Engineer: The target is a Streptomyces mobile element transfer protein, or possibly one domain of it, and the binder is a nanobody.

Target sequence: MSHKVTVNAYHPDSTVCPPEHKYTTSNRPLTDGCPGRTVFFAICACGSWSSTASATKGYAAEMGRRHRAASR

Starting nanobody: QVQLVESGGGLVQAGGSLRLSCTASGYTSSIEDMAWYRQAPGKERELVAAISSYGGTDYADSVKGRFTISRDNTKNTVSLQMDSLKPEDTAVYYCNATEIDYSSYRIRMFWGQGTQVTVSS

Modelled complex:
Amino acid sequence: MSHKVTVNAYHPDSTVCPPEHKYTTSNRPLTDGCPGRTVFFAICACGSWSSTASATKGYAAEMGRRHRAASR
Amino acid sequence: QVQLVESGGGLVQAGGSLRLSCTASGYTSSIEDMAWYRQAPGKERELVAAISSYGGTDYADSVKGRFTISRDNTKNTVSLQMDSLKPEDTAVYYCNATEIDYSSYRIRMFWGQGTQVTVSS
């Protein structure tokens, strides 16, 4: 595998939102102390590609899939 | 540190246009994404449009076809052309820049102070 893409959610303070945090379908945080997910980014280990900012995990993941496909 | 200065907000009648501009100072070569967010009273801040250093764009569904984001990487200036404005576009618009650390997958987000856009009927 030449391009590993990681999709993370980020809090308003730029910290990575842990995968253990839970949300409603409308993206309201359910986990105590979670400040919410502001943005998703897909970031490639190749060091030269990231997605645009995305409001949803699904769109960021799709951009990541397209990047990997184009790089093979 | 990156600092962002927005301009171009104001009052406009429905159907009109505005162009927002934002310039990043203190730039490093690692600014990968620039974006506009907006926040109306009583609502959460929402992503409006984003543009990568490579020119890729994304838009909120509510603004597609009416708003155009553009970026000058030489000046680290991002602009938002807003056409066919509607009263529901009324909000404070915030410029955002994101640095990405590819080794750690951490980011750093920088925010402008916001510029008011008011669309009257």

Where is the site?

Analyst: It spans the target's strand residues Phe41 and Ile43, the loop from Gly47 to Ala55, the stretch around Tyr10 and Ser14, and helical Tyr59. Numbering is sequential along each chain, without an antibody scheme. All structures and binding effects here are computed, not measured. Each design mutates the template, the best binder so far.

Engineer: How would you characterise the impact of D58H on the bound state?

Analyst: It is predicted to be greatly destabilised. The binder's Asp58, in CDR2, packs against target Tyr59, but histidine yields no reliable pose. Its ring may be too bulky there.

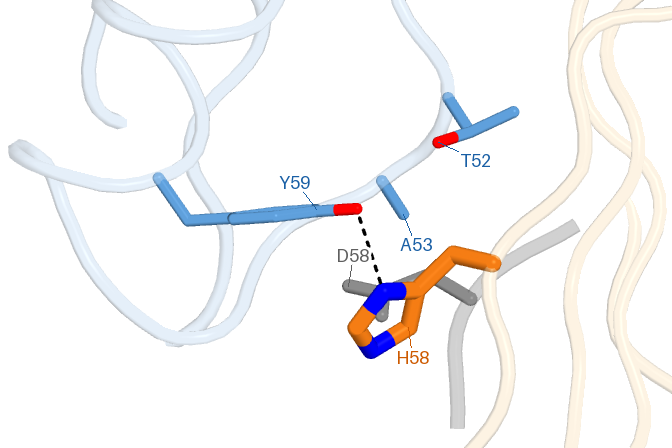
D58H beside target Thr52, Ala53 and Tyr59, with the old side chain gray, the new one orange and target residues blue. Dashes in these pictures mark polar contacts in a single prediction; only those that persist from model to model count as bonds in the text.

Engineer: Is the interaction likely to be reinforced by D58E with I107N?

Analyst: No, likely badly undermined. The binder's Ile107, in CDR3, lies against target Tyr10, Ser14 and Phe41, and the mutant has no convincing placement. A polar amide may suit those rings poorly, though the longer acid at 58 could also be responsible.

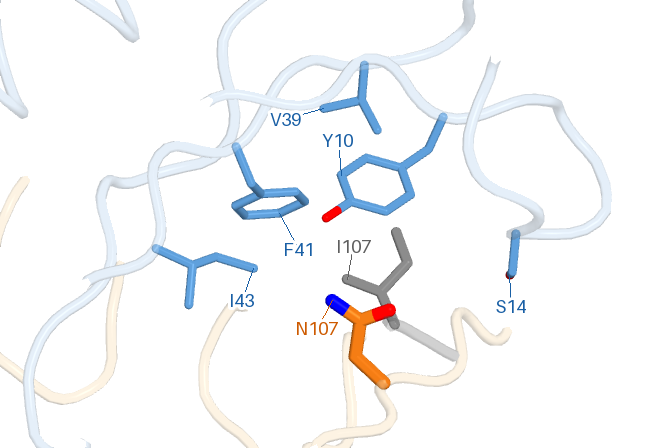
I107N overlaid on the template's pose near target Tyr10, Ser14 and Phe41.

Engineer: Do I51Y and Y102F make this a weaker binder?

Analyst: Yes, much weaker in the prediction, with no dependable pose. In the template, Ile51 only grazes target Thr52, while Tyr102 covers target Ile43, Gly47, Trp49 and Ser50. Either added bulk at 51 or the lost hydroxyl at 102 could matter.

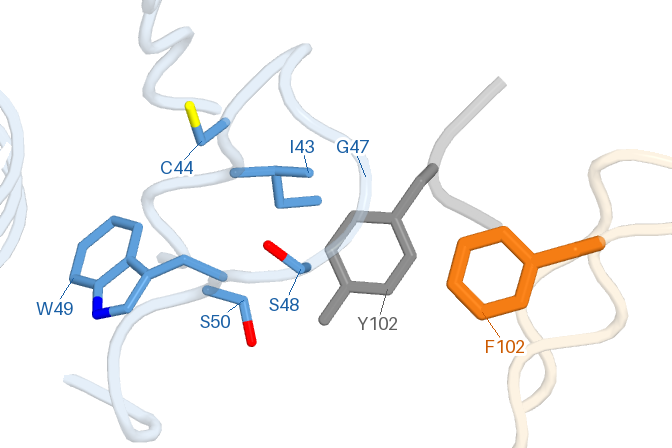
Y102F overlaid on the template's pose near target Ile43, Trp49 and Ser50.

Engineer: How does D33S with R108S look for binding?

Analyst: Poor; predicted binding deteriorates. The binder's Asp33, in CDR1, packs against target Phe41, Thr52 and Ala53. Serine keeps the hydrogen bond to Ala53's backbone and adds one to Thr52, but packs only against Phe41. Binder position 108 loses its faint contact with target Ser14. New backbone hydrogen bonds from CDR2 apparently do not compensate.

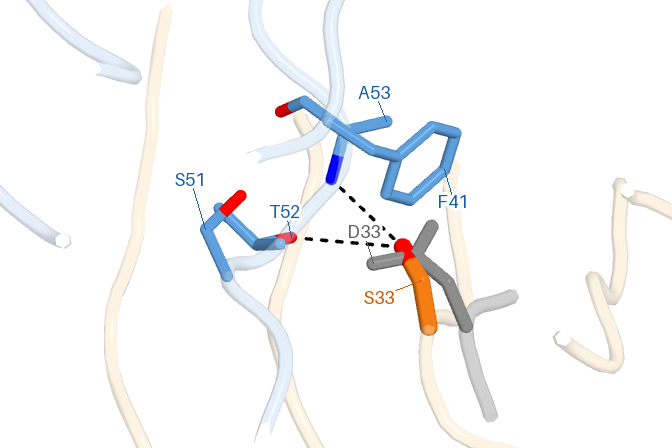
D33S beside target Phe41, Thr52 and Ala53.

Engineer: State how D33E with G56S alters the interaction.

Analyst: The modelled interaction is greatly diminished, and the pose becomes uncertain. Glutamate may be too long for Asp33's place against the target, but the binder's Gly56, which brushes target Thr52, changes too.

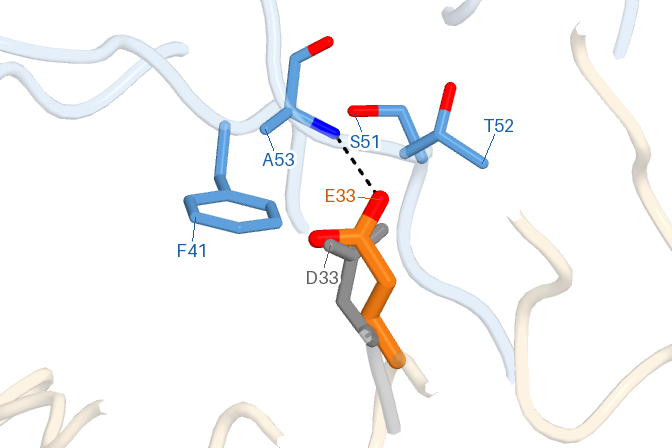
D33E beside target Phe41, Thr52 and Ala53.

Engineer: Could S52A with Y102W give a tighter hold?

Analyst: No, a looser hold is predicted, in a different pose. Binder position 52 loses steady contact with target Thr52. Trp102 leaves tyrosine's patch for target Tyr10, Ser14, Val39 and Phe41, perhaps because the larger ring fits the original site badly.

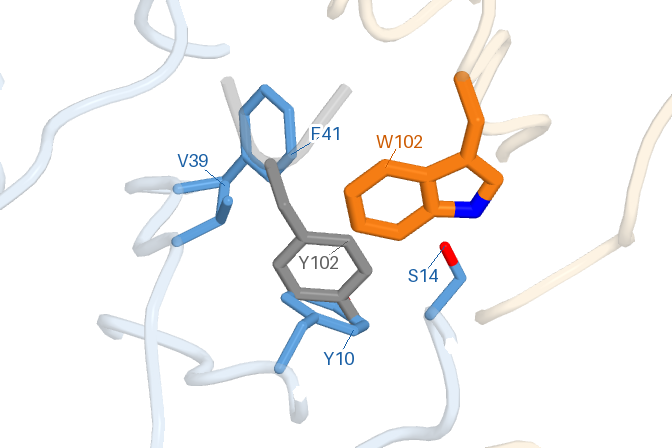
Y102W near target Tyr10, Ser14, Val39 and Phe41, with the old binder overlaid on the new pose.

Engineer: What is the impact of I107F on the bound state?

Analyst: It is strongly destabilised in the prediction, with no trustworthy pose. This lone mutation keeps the side chain hydrophobic, so the space by target Tyr10, Ser14 and Phe41 probably selects for isoleucine's size and shape.

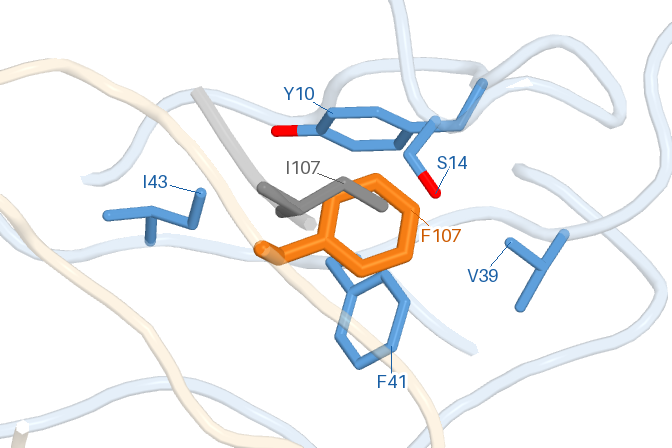
I107F among target Tyr10, Ser14 and Phe41.

Engineer: Are I51L and I100T likely to reinforce the interaction?

Analyst: No, they likely undermine it, and the pose shifts. The binder's Ile100 packs against target Phe41 and Ile43, whereas Thr100 hydrogen-bonds to target Lys57. Position 51 stays marginal, now skimming target Thr56. Losing a hydrophobic anchor is a plausible cause.

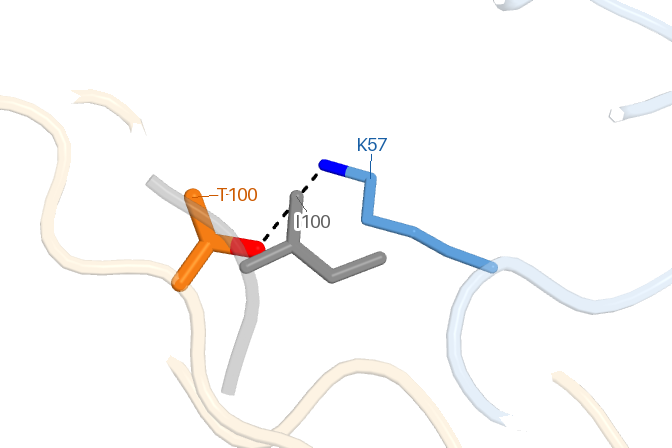
I100T beside target Lys57, with the old binder overlaid on the new pose.

Engineer: Does T98I with Y102F weaken the binder?

Analyst: Yes, it is predicted to be far weaker, with no settled pose. The binder's Thr98 rests against target Phe41, where isoleucine might crowd it. Both mutations remove a hydroxyl, and their effects cannot be separated.

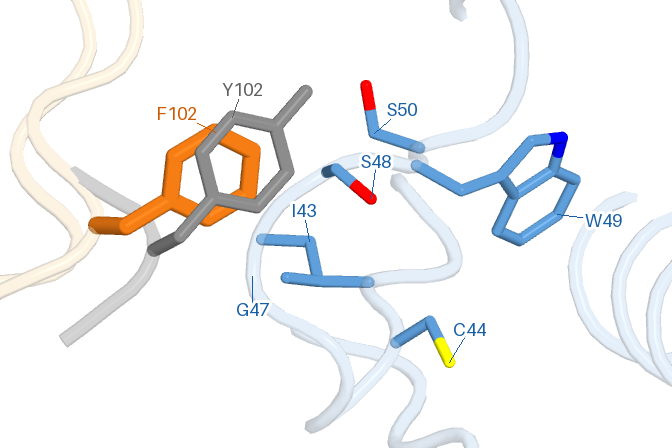
Y102F beside target Ile43, Gly47, Trp49 and Ser50.

Engineer: How does S52N with G56Q look?

Analyst: Promising: predicted binding improves. The binder's Asn52 keeps serine's packing against target Thr52 and adds a hydrogen bond to the backbone of target Ser50. Gln56 packs against that threonine, which glycine hardly reaches. Longer polar side chains seem to suit this loop. This design becomes the template.

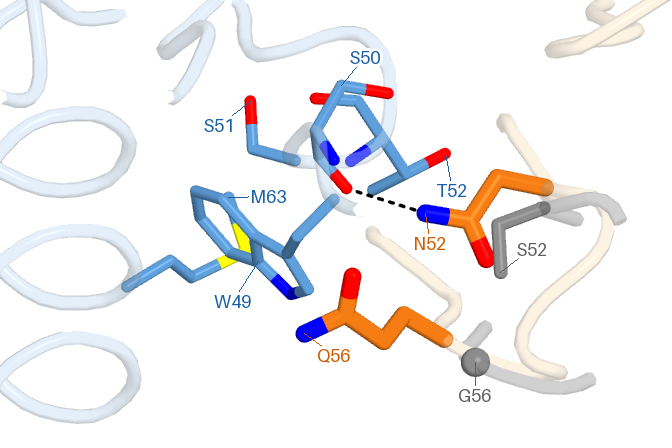
G56Q and S52N near target Ser50, Ser51 and Thr52.

Engineer: State how the reversion N52S alters the interaction.

Analyst: It leaves the predicted interaction about the same. Serine still packs against target Thr52 but loses the bond to target Ser50. The binder's Tyr54 trades its hydrogen bond to target Ser48 for bonds to Trp49 and Ser50, and Gln56 bonds to target Tyr59. G56Q therefore seems sufficient for the earlier gain. The template keeps Asn52.

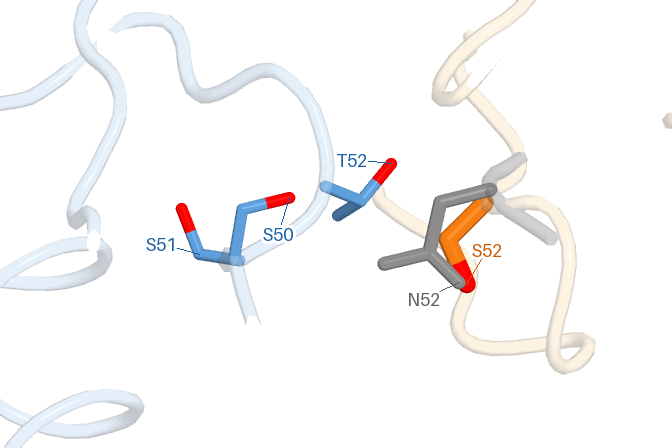
N52S beside target Ser50, Ser51 and Thr52.

Engineer: Could Y102F with Y105F tighten the hold?

Analyst: No, the computed hold is far looser, without a credible pose. The template's Tyr102 hydrogen-bonds to target Ser50, which phenylalanine's side chain cannot do. Tyr105 packs against target Thr6 and Ile43 and bonds to target Tyr10 through its own backbone. Every design with Phe102 fares badly, implicating that hydroxyl, though none isolates it.

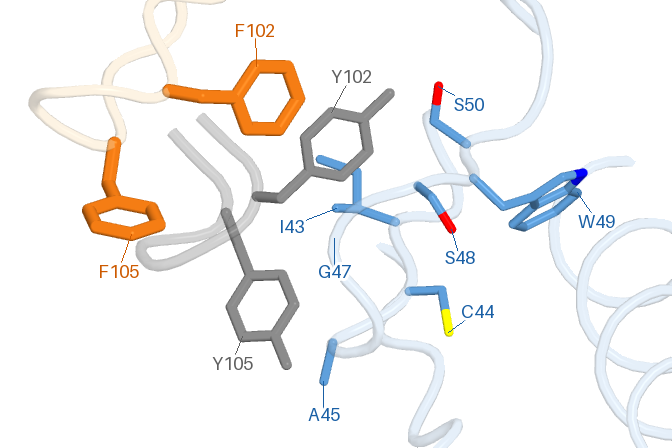
Y102F and Y105F overlaid on the template's pose near target Ile43, Trp49 and Ser50.

Engineer: How would you characterise the bound state with I107W and M109W?

Analyst: Severely destabilised, by prediction, with no clear placement. Next to Ile107's site, the binder's Met109 packs against target Pro12 and Val39, its backbone bonding to target Ser14. Tryptophans probably overfill this region, consistent with I107F.

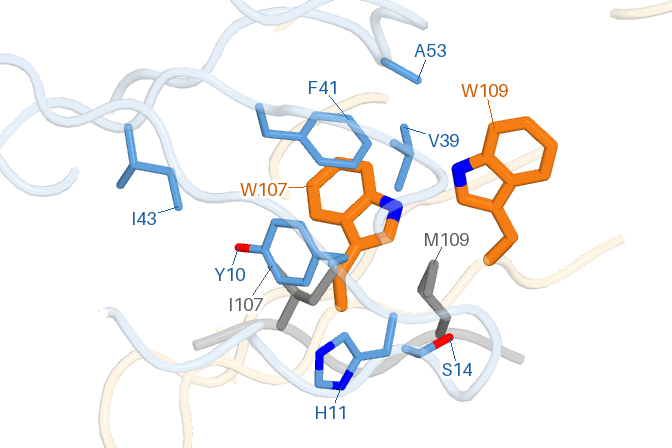
I107W and M109W near target Tyr10, Ser14, Val39 and Phe41.

Engineer: Is the interaction likely to be reinforced by D58N with Y102R?

Analyst: Yes, likely reinforced. The binder's Asn58 stays against target Tyr59 and adds a hydrogen bond to target Ala53's backbone. Arg102 keeps tyrosine's contacts, including the bond to target Ser50, and also reaches target Ser48. A flexible chain with a polar tip plausibly suits that loop. Elsewhere, binder Glu44 gains a salt bridge with target Arg28, while binder Trp111 loses its bond to target Pro12. Neither mutation can take sole credit, and both join the template.

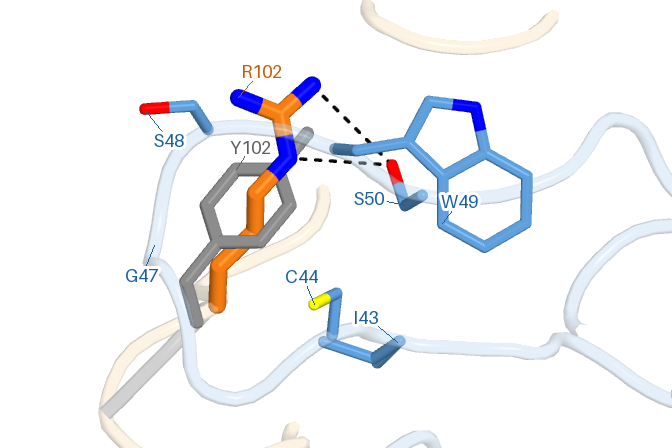
Y102R beside target Ile43, Ser48, Trp49 and Ser50.

Engineer: Do A50L and M109S make it a weaker binder?

Analyst: Yes, far weaker in the model, which finds no reliable pose. The binder's Ala50 sits against target Ala53, where leucine may not fit. Serine at 109 is probably too short to replace methionine's packing against target Pro12, Thr38 and Val39.

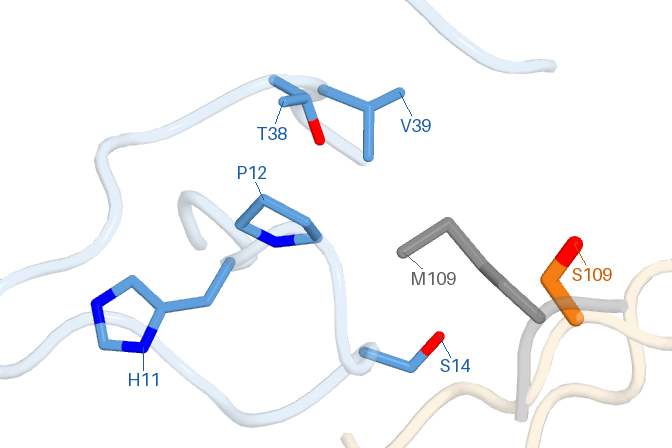
M109S near target Pro12, Thr38 and Val39.

Engineer: How does A50F with T57I look for binding?

Analyst: Very poor; predicted binding deteriorates sharply and the pose is unresolved. The binder's Thr57 only skims target Thr52 and Tyr59, so crowding of target Ala53 by Phe50 is the likelier explanation, though unproven.

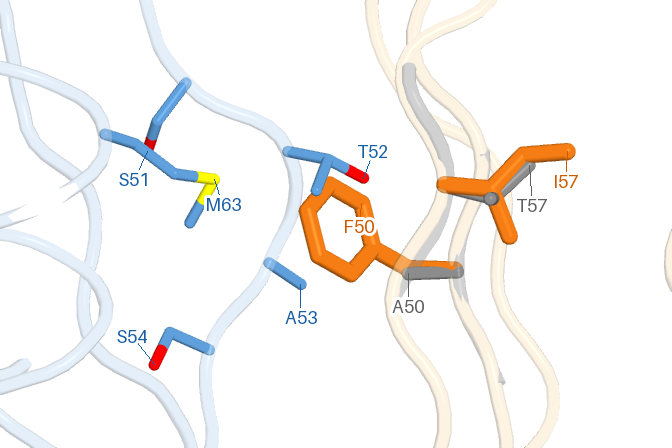
A50F and T57I overlaid on the template's pose near target Thr52, Ala53 and Ser54.

Engineer: State how Y54R alters the interaction.

Analyst: The predicted interaction is enhanced. The binder's Tyr54 packs against target Trp49 and bonds to target Ser48's backbone, whereas arginine merely brushes Trp49, so its own contacts do not explain the gain. It may be indirect: binder Arg102 takes over the Ser48 bond and Trp111 regains its bond to target Pro12, although Met109 leaves target Thr38. Arg54 enters the template.

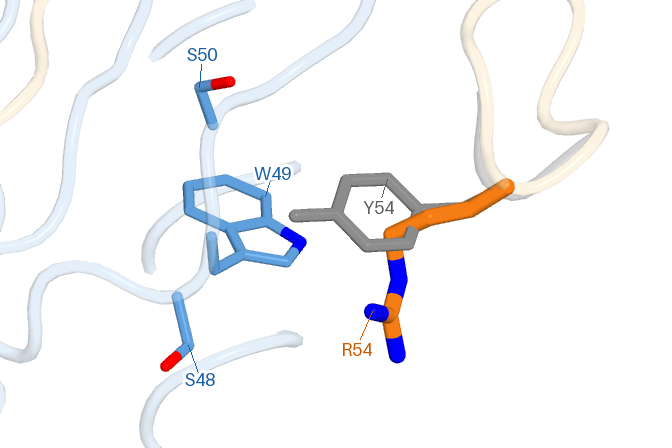
Y54R beside target Ser48, Trp49 and Ser50.

Engineer: Could N58L with T98R give a tighter hold?

Analyst: No, a much looser one is expected, with no convincing pose. Leucine's side chain cannot reproduce Asn58's hydrogen bond to target Ala53, and arginine puts bulk and charge where Thr98 meets target Phe41. Either could be responsible.

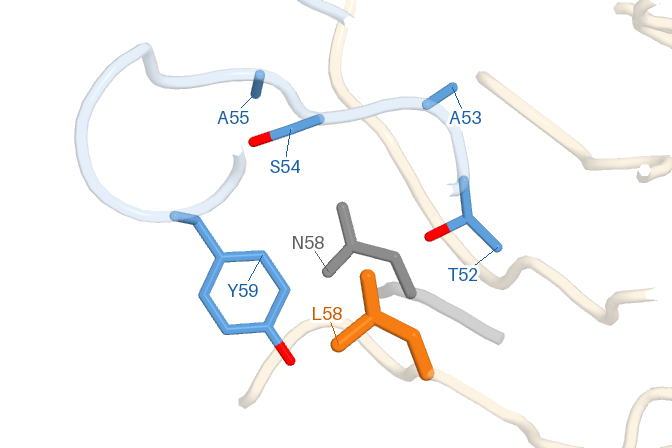
N58L beside target Ala53, Ser54 and Tyr59.

Engineer: What impact do I51D and I100V have on the bound state?

Analyst: It is predicted to be heavily destabilised. The binder's shorter Val100 keeps target Ile43 but loses Phe41 and Ser50. Binder Arg102 loses its bond to target Ser48 and its packing on Ser50, despite a new bond to Trp49's backbone. Asp51 still scarcely meets target Thr52, though its charge might disturb the nanobody itself.

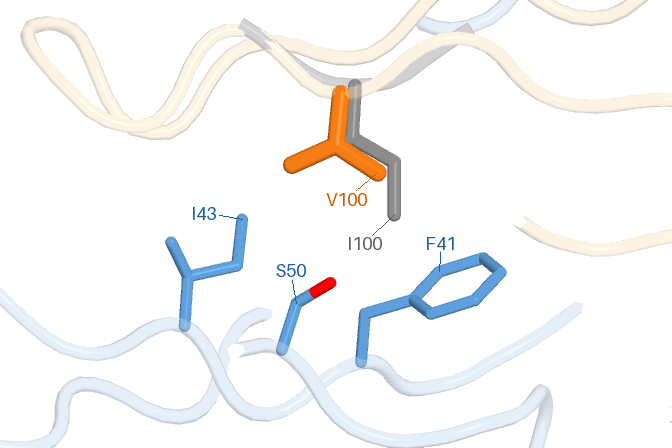
I100V beside target Phe41, Ile43 and Ser50.

Engineer: Which design is best overall?

Analyst: The one carrying S52N, Y54R, G56Q, D58N and Y102R. It is predicted to bind far better than the start, with a confidently modelled interface.

Its sequence: QVQLVESGGGLVQAGGSLRLSCTASGYTSSIEDMAWYRQAPGKERELVAAINSRGQTNYADSVKGRFTISRDNTKNTVSLQMDSLKPEDTAVYYCNATEIDRSSYRIRMFWGQGTQVTVSS

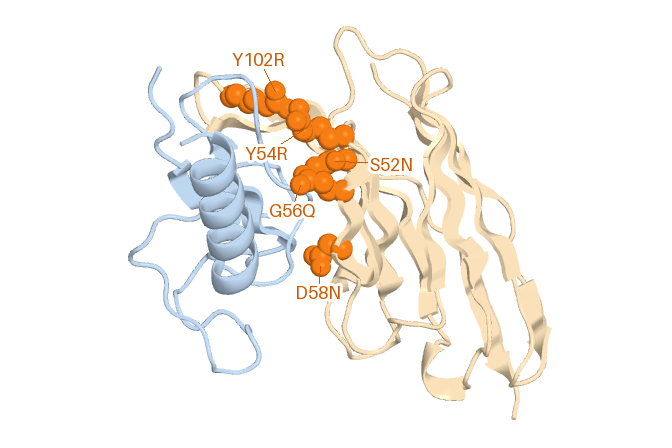
The final complex, with the target pale blue, the binder pale orange and side chains that differ from the start as orange spheres.

Engineer: What does this target want from a binder?

Analyst: The predictions favor closely fitted packing around target Phe41 and Ile43, supplied by binder Asp33, Thr98, Ile100, Tyr105 and Ile107, with Met109 against target Pro12 and Val39 and a small Ala50 facing target Ala53. Along the target's Ser48 to Ala53 loop, they favor hydrogen-bonding side chains, especially binder Arg102 and Asn58. They also favor Gln56 and Arg54, although neither is a firm contact in the final model, and accept serine or asparagine at 52.

They disfavor aromatic bulk at binder position 107 and histidine at 58. With less certainty, because those mutations come in pairs, they argue against enlarging 50 or 98, replacing Asp33 or Met109, shortening Ile100, and placing phenylalanine or tryptophan at 102.